# Reading the interface of a minibinder and an NTF2 family protein

The binder covers a surface made mostly of beta strands, where aromatic and aliphatic side chains lie among charged ones. This surface belongs to the target, a nuclear transport factor 2 (NTF2) family protein from Methanocorpusculum.

Target sequence: MPLSTQTKDQILTLLKKVETCARQGSFAGSEKIIAPDAVLFAPGIEQRGREQFSLKPLVFERSEVKGEGVIAWVSGECTSDGKPGRFSAVLRGTGHAWELVLLHIA

Starting design, a helical minibinder of 87 residues: SREASKRLIELFKKAHAREEPEFYAVYLFEDMEEAEGPIELFELRMVKWLLEADIEYLRRRGVKEDSKAMKALREALERAEKMIAEQ

This is the structural model for those sequences.
């Protein structure tokens, strides 16, 4: 299921923007990178819809990107609120770009 | 296809809504098997990849091969591999 290096870089750049939103405590202005119907799962948290997203400071430490067609999946390790954890994310291609549709912090 | 992609995204969301993260790939595959319509080859390959990732994660955590989770993941992986081979 190989994605091009360029596509993988786009997706990793998208994840960096998510880190920035989480660090700032606001997902305002994230309409180009997070789908309106996106879902966030984290311990004790289930937030459905981009407008509901609220995250503690987050760093994606290791990420493996795979995908096929207009679907991509990222799996790896993260630090959430200073605690090590694992994450997974699902993204959807929109023709010109990618958008996050699922983020799970375990 | 675009319709298959939409279906797969919703199955991901359903699987991740469950409480046992070590079983997400198993839930995804089981829900996919129960869904209407044929399973496409790319869906099987994605599920196989996810099952392998979950197995490796549990191994890194020291989860034993004979645990309930590891048995379920390996059985699902074997089933996915057979279905891919039948394509």
């Amino acid at each position: 299921m190989p994605l091009s290096t360029q596509t993988k870089d786009q997706i990793l750049t998208l994840l960096k923007k998510v880190e920035t939103c989480a660090r700032q405590g606001s997902f305002a202005g994230s309409e180009k990178i997070i789908a309106p119907d996106a879902v966030l799962f984290a311990p004790g948290i289930e937030q459905r819809g981009r407008e509901q997203f609220s995250l503690k400071p987050l760093v994606f430490e290791r990420s493996e990107v795979k995908g096929e067609g207009v679907i991509a999946w990222v799996s790896g390790e993260c630090t959430s609120d200073g605690k090590p954890g694992r994450f997974s994310a699902v993204l959807r291609g929109t023709g010109h770009a990618w958008e996050l549709v699922l983020l799970h912090i375990a | 296809s675009r319709e298959a992609s939409k279906r797969l995204i919703e199955l991901f969301k359903k699987a991740h809504a469950r409480e046992e993260p070590e079983f997400y790939a198993v839930y995804l595959f089981e829900d996919m098997e129960e869904a209407e319509g044929p399973i496409e080859l790319f869906e099987l390959r994605m599920v196989k990849w996810l099952l392998e990732a979950d197995i490796e994660y549990l191994r890194r955590r020291g989860v034993k091969e004979d645990s309930k989770a590891m048995k379920a993941l390996r059985e699902a992986l074997e089933r996915a591999e057979k279905m891919i081979a039948e394509q």

All structures and binding outcomes here are computer predictions, not measurements. Each step makes one or more mutations in the best design so far and is compared with that design.

## Step 1

Q: Does S5->Q/K13->Y/Y57->R weaken the predicted interaction between the binder and the target?

A: Yes, severely. In the starting design, binder S5 and K13 on helix 1 only graze target I71 and F41, respectively, while Y57 on helix 3 rests against target R86. The variant cannot be placed reliably on the target. An arginine facing R86 could be repelled, but any of the three mutations may be responsible.

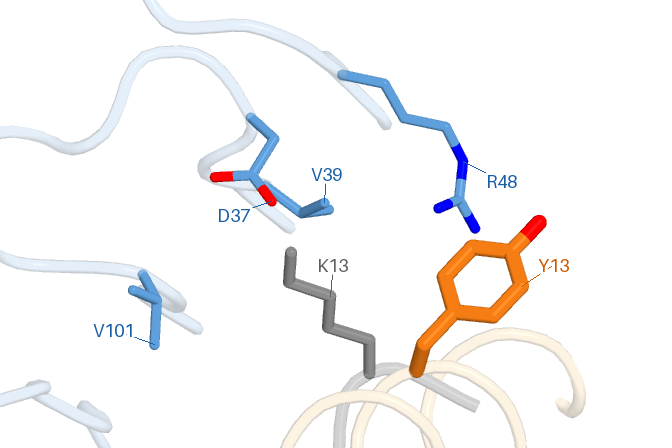
K13->Y is shown near target D37, V39, R48 and V101, with the old side chain gray, the new one orange and target residues blue. Throughout, dashed lines are the polar contacts of just the one model drawn; a bond that most other predictions lack is treated as absent in the text.

## Step 2

Q: R45->L: keep or toss, going by predicted binding?

A: Either, since it hardly changes. Binder R45 on helix 3 has no consistent partner, whereas leucine reaches target W73. The added nonpolar contact brings no evident benefit, and the starting design stays.

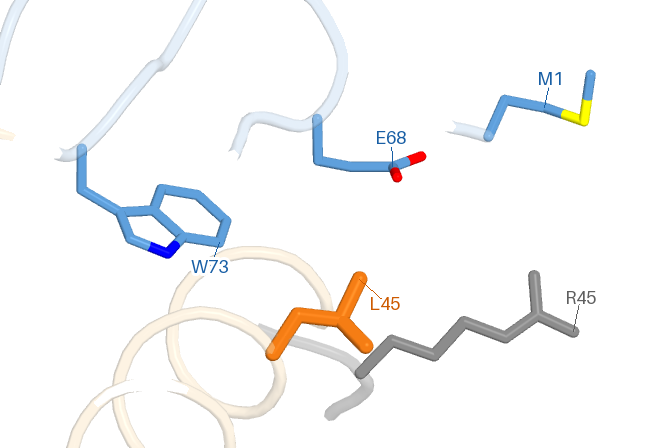
R45->L is shown with target M1, E68 and W73.

## Step 3

Q: Is K13->H harmful or helpful to the modelled complex?

A: Neither; it is roughly neutral. Histidine sits more fully against target F41 than lysine does and hydrogen-bonds to target E46, while binder S5 gains a hydrogen bond to target R92. These contacts do not explain why nothing improves. The mutation is not carried forward.

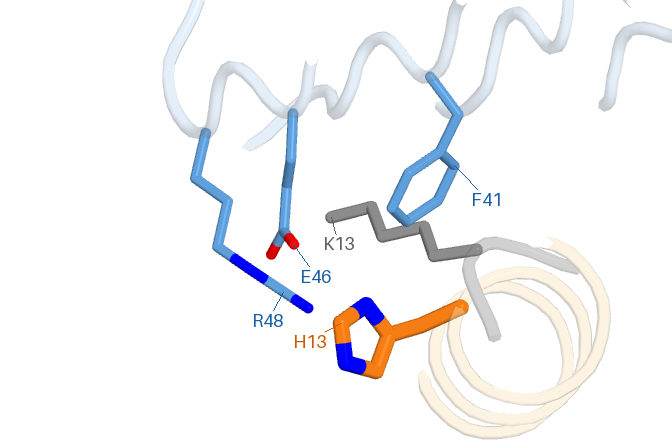
K13->H appears beside target F41, E46 and R48.

## Step 4

Q: What does I9->Y/K13->R/H16->S do to the predicted interaction?

A: It loosens it greatly, and the mutations are dropped. All three lie on helix 1, where I9 brushes target V101, K13 brushes target F41, and H16 lies against target F41 and H104. No dependable bound structure emerges for the variant. Tyrosine may be too bulky at position 9, or serine too short to replace the histidine ring, but their effects cannot be separated.

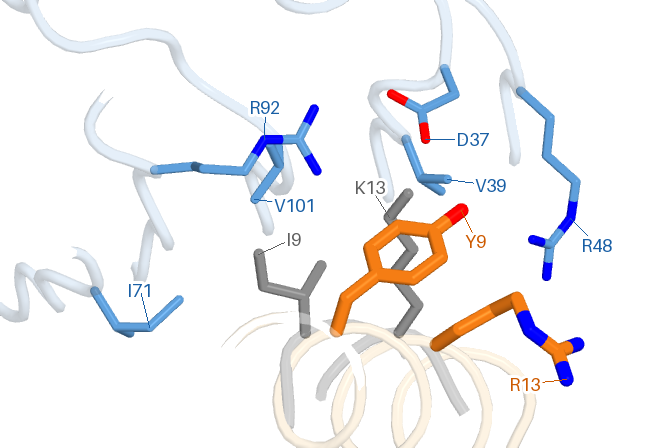
I9->Y and K13->R are drawn with target D37, V39, R48, I71, R92 and V101.

## Step 5

Q: Is Y24->D expected to weaken the interaction?

A: No, it is essentially unaffected. Binder position 24, on helix 2, contacts target H104 as either tyrosine or aspartate, which suggests that an aromatic ring is not essential there. The best design so far retains Y24.

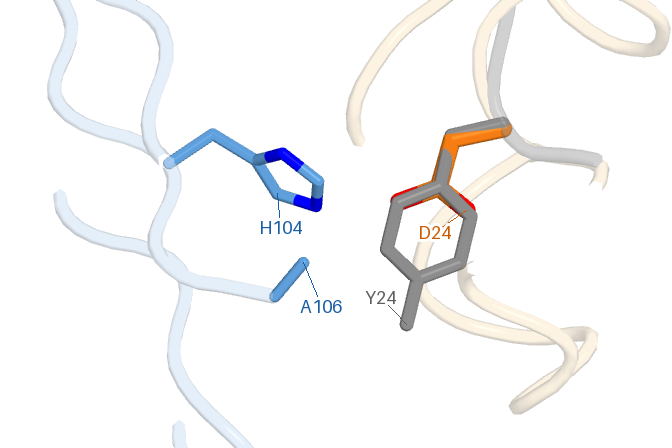
Y24->D is shown near target H104 and A106.

## Step 6

Q: M46->D: keep or toss, as far as binding goes?

A: Toss; predicted binding is much worse. Binder M46, on helix 3, lies against target W73, and with aspartate the binder finds no convincing placement. Methionine is flexible and nonpolar, a good match for an indole ring. A short, charged replacement probably loses that contact and is costly to shield from water.

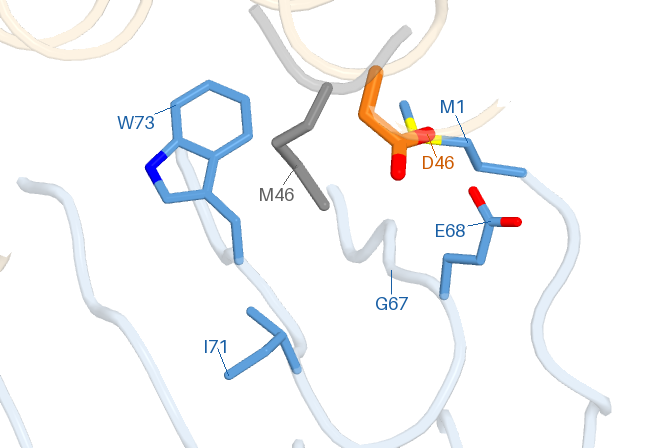
M46->D appears with target residues including E68, I71 and W73.

## Step 7

Q: Is L50->D harmful or helpful to the complex with the target?

A: Very harmful, by prediction, so leucine stays. Binder L50 on helix 3 has no stable contact with the target, so no lost contact explains why the variant's placement becomes uncertain. Aspartate may put a charge in nonpolar surroundings or destabilize the helix.

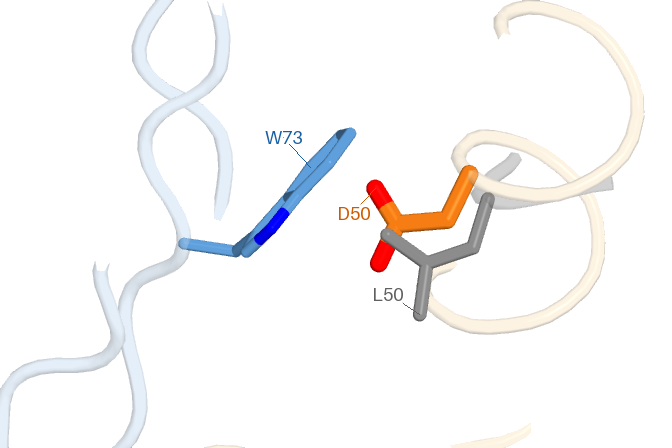
L50->D is drawn beside target W73.

## Step 8

Q: Does I9->M weaken the binder's modelled hold on the target?

A: Yes, it weakens it, and isoleucine stays. Binder I9 on helix 1 only skims target V101, while methionine presses against both V39 and V101. More contact thus accompanies a poorer result. One possible reason is that compact, beta-branched isoleucine fits this spot better than a long, flexible chain.

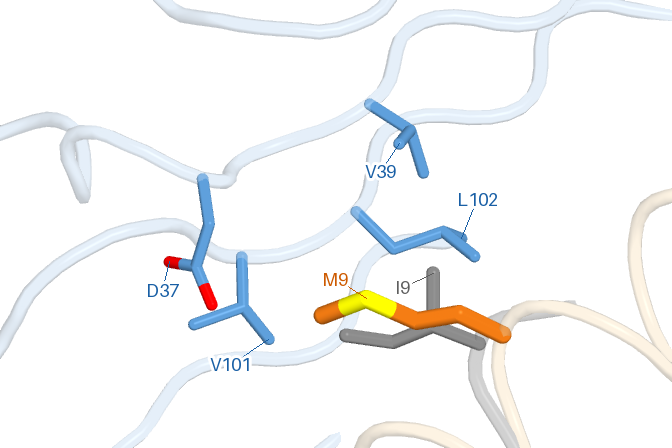
I9->M is shown among target D37, V39, V101 and L102.

## Step 9

Q: What does Y57->T do to the interaction: does it weaken it?

A: Yes, the predicted interaction weakens, so tyrosine is retained. Threonine still touches target R86, but binder W49, also on helix 3, loses its contact with target V65. A broad aromatic ring probably offers arginine's flat, charged end a better surface than a small side chain can.

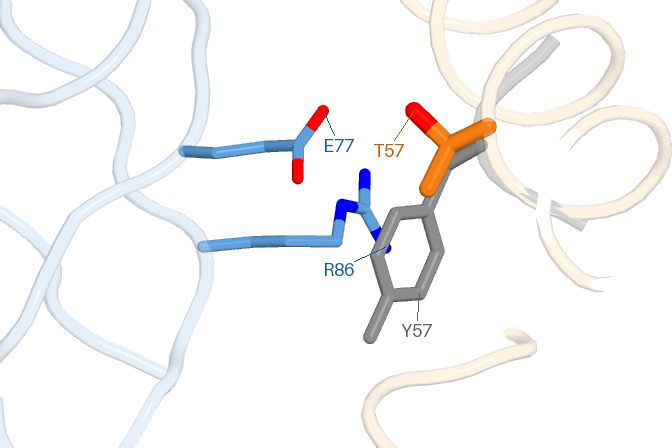
Y57->T appears with target E77 and R86.

## Step 10

Q: I9->L: keep or toss, judging by computed binding?

A: Toss; it worsens sharply. Isoleucine's light touch on target V101 gives way to a complex with no reliable arrangement. The two side chains differ only in where they branch, and the contacts do not explain so large a loss. Together with step 8, this suggests that binder position 9 depends on shape as well as hydrophobicity.

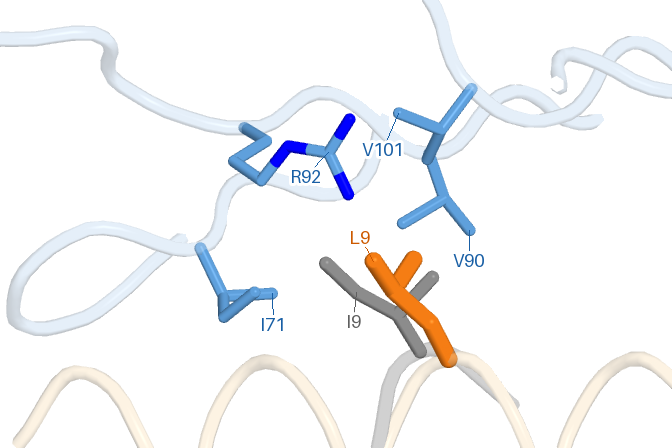
I9->L is drawn with target I71, V90, R92 and V101.

## Step 11

Q: Is K13->L/H16->T/Y57->E harmful or helpful to the predicted complex?

A: Strongly harmful, and the starting design remains the best so far. The variant has no trustworthy bound structure. It replaces the lysine near target F41, the histidine against target F41 and H104, and the tyrosine against target R86. Glutamate could in principle pair with that arginine, but step 9 suggests that losing the tyrosine is costly. No single mutation can be blamed here.

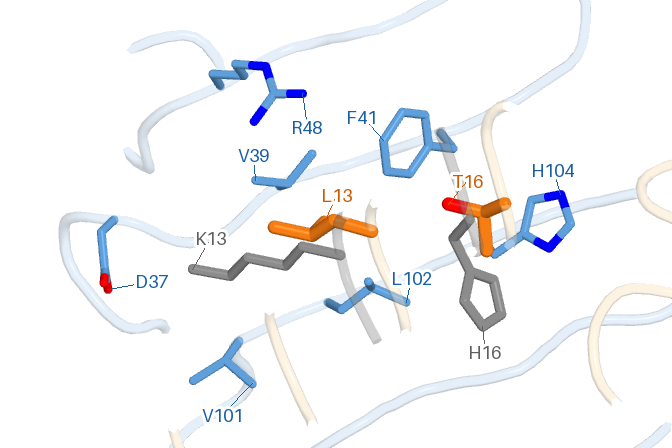
H16->T and K13->L are shown with target residues including V39, F41, R48 and H104.

## Step 12

Q: What does K13->R/Y24->F/L50->F do to the interaction with the target?

A: It greatly tightens the predicted interaction, and this variant becomes the best design so far. On helix 1, R13 lies against target F41 and E46, though near the like charge of target R48. On helix 2, F24 keeps the contact with target H104. On helix 3, F50 meets target W73, S75 and S88, where leucine has no steady partner.

Elsewhere, binder R60 reaches target R62 and nears the positive target R86, while binder F42 loses touch with target E68. The larger ring at position 50 plausibly fills space over the strands, but this step alone cannot assign the credit.

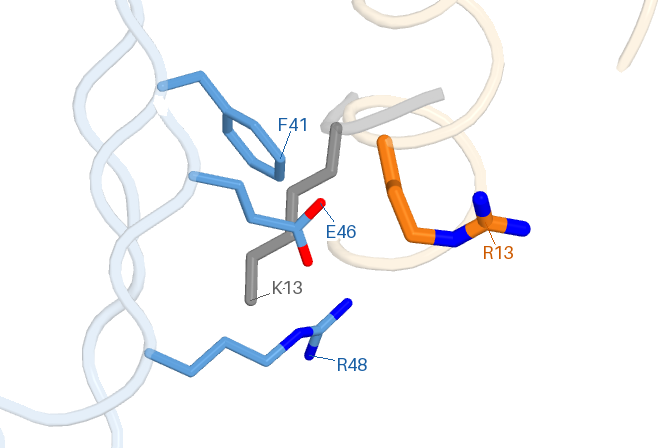
K13->R appears beside target F41, E46 and R48.

## Step 13

Q: Does F50->M weaken the computed interaction?

A: Yes, it does, so F50 stays. Phenylalanine covers target W73, S75 and S88, whereas methionine just reaches S88. Binder E10 gains a salt bridge to target R48, but binder F12 loses target V90, and binder R60 moves away from target R62 and R86. This single mutation supports the idea that a broad, rigid ring suits position 50.

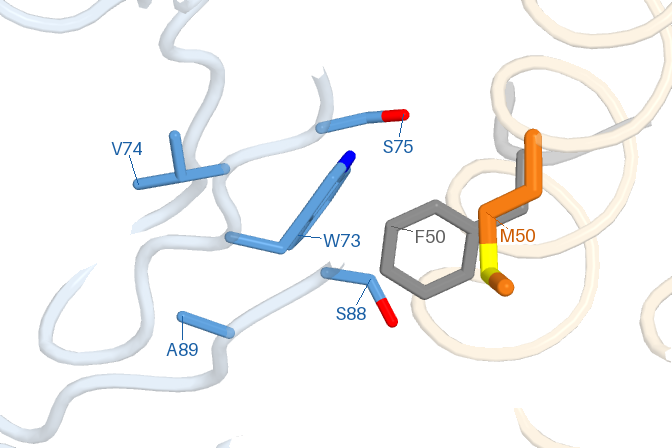
F50->M is shown with target W73, V74, S75, S88 and A89.

## Step 14

Q: R13->K: keep or toss, binding-wise?

A: Either; predicted binding is about the same, and R13 is carried forward. Both side chains contact target F41 and E46 and sit near target R48. Lysine adds a salt bridge to E46, and binder E10 forms one with R48, without clear benefit. Since restoring lysine makes so little difference, the gain in step 12 probably comes from one or both of the other mutations.

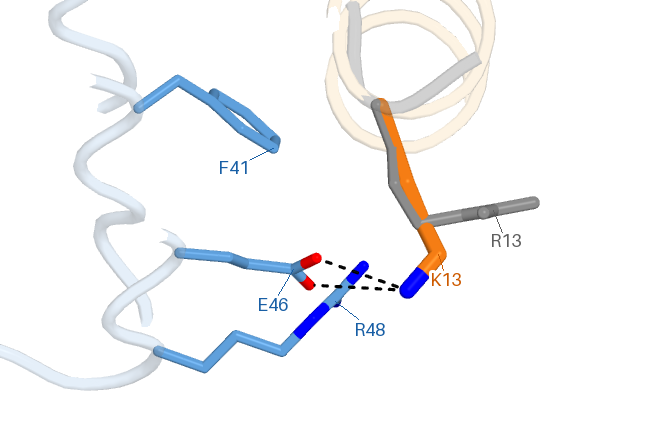
R13->K is drawn with target F41, E46 and R48.

## Step 15

Q: Is S5->T harmful or helpful to the modelled complex?

A: Helpful, and T5 joins the best design so far. In the preceding design, this helix 1 serine only grazes target R92. Threonine hydrogen-bonds to R92 and rests against target V101. Binder S1 also gains contact with R92, while binder R60 loses target R62. Threonine keeps a hydroxyl and adds a methyl group, which seems to suit a spot with both polar and nonpolar neighbours.

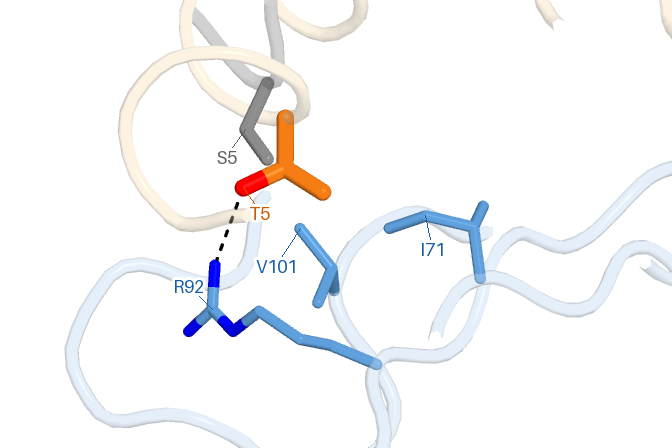
S5->T appears near target I71, R92 and V101.

## Step 16

Q: What is W49->H predicted to do to the interaction?

A: It tightens it, and the mutation is kept. Tryptophan on helix 3 lies against target E64, K66 and W73. Histidine preserves those contacts, adds target S75, and hydrogen-bonds to E64 and W73. Binder F42 and R45 also settle against W73, and binder L8 gains target V90 as binder M46 loses it. The smaller, more polar ring may match this partly charged patch while letting its neighbours approach.

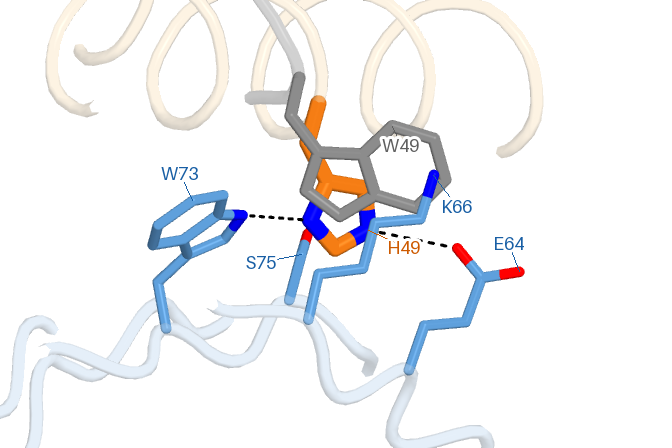
W49->H is shown with target E64, K66, W73 and S75.

## Step 17

Q: Does S1->Q weaken the predicted interaction?

A: No, it is essentially unchanged, and serine stays. At the binder's N-terminus, S1 lightly touches target V70, I71 and R92. Glutamine makes firmer contact with V70, while binder L8 loses target V90. A chain end is often mobile, which may limit what it contributes.

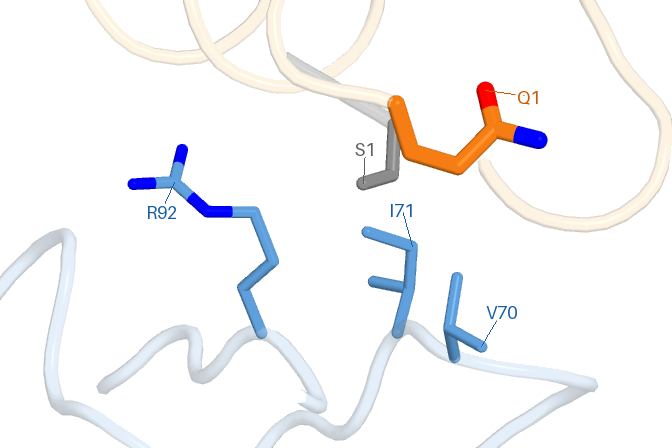
S1->Q is drawn near target V70, I71 and R92.

## What this target wants from a binder

The best design overall comes from step 16. It carries S5->T/K13->R/Y24->F/W49->H/L50->F and is predicted to bind far better than the start, with a confidently modelled interface.

Final sequence: SREATKRLIELFRKAHAREEPEFFAVYLFEDMEEAEGPIELFELRMVKHFLEADIEYLRRRGVKEDSKAMKALREALERAEKMIAEQ

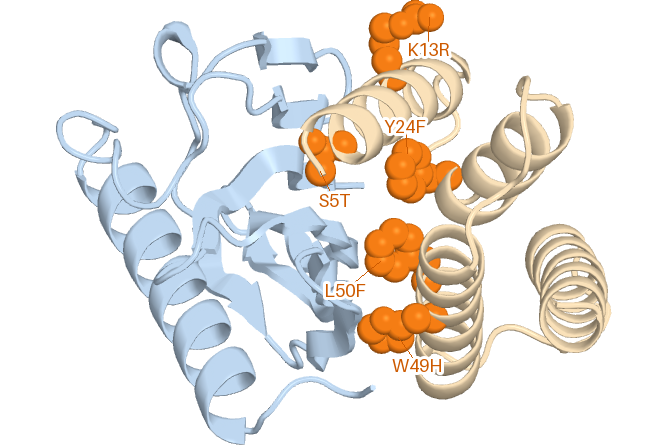
The whole final complex is shown with the target pale blue, the binder pale orange and the side chains that differ from the start as orange spheres.

On helix 3, the predictions favor surrounding target W73 with binder F42, R45, M46, H49 and F50. Among the residues tried, nonpolar methionine does best at 46, a hydrogen-bonding histidine at 49 and an aromatic ring at 50. Tyrosine is preferred at 57, against target E77 and R86. Modelled salt bridges join binder R45, D54 and R60 to target E68, R86 and E77, respectively, although R45 is replaceable in the starting design and the other two are untested.

On helix 1, the predictions favor threonine at 5, beside target R92 and V101, and isoleucine at 9, against target V39, V101 and L102. Binder F12 and H16 cover target F41, though neither is mutated alone. There is more freedom at position 13, where histidine or arginine does about as well as lysine, and at position 24 on helix 2.

The predictions argue against aspartate at binder positions 46 and 50, methionine or leucine at 9, and giving up the rings at 50 and 57. They favor side chains matched to the local shape and polarity, since added contact alone often brings no gain.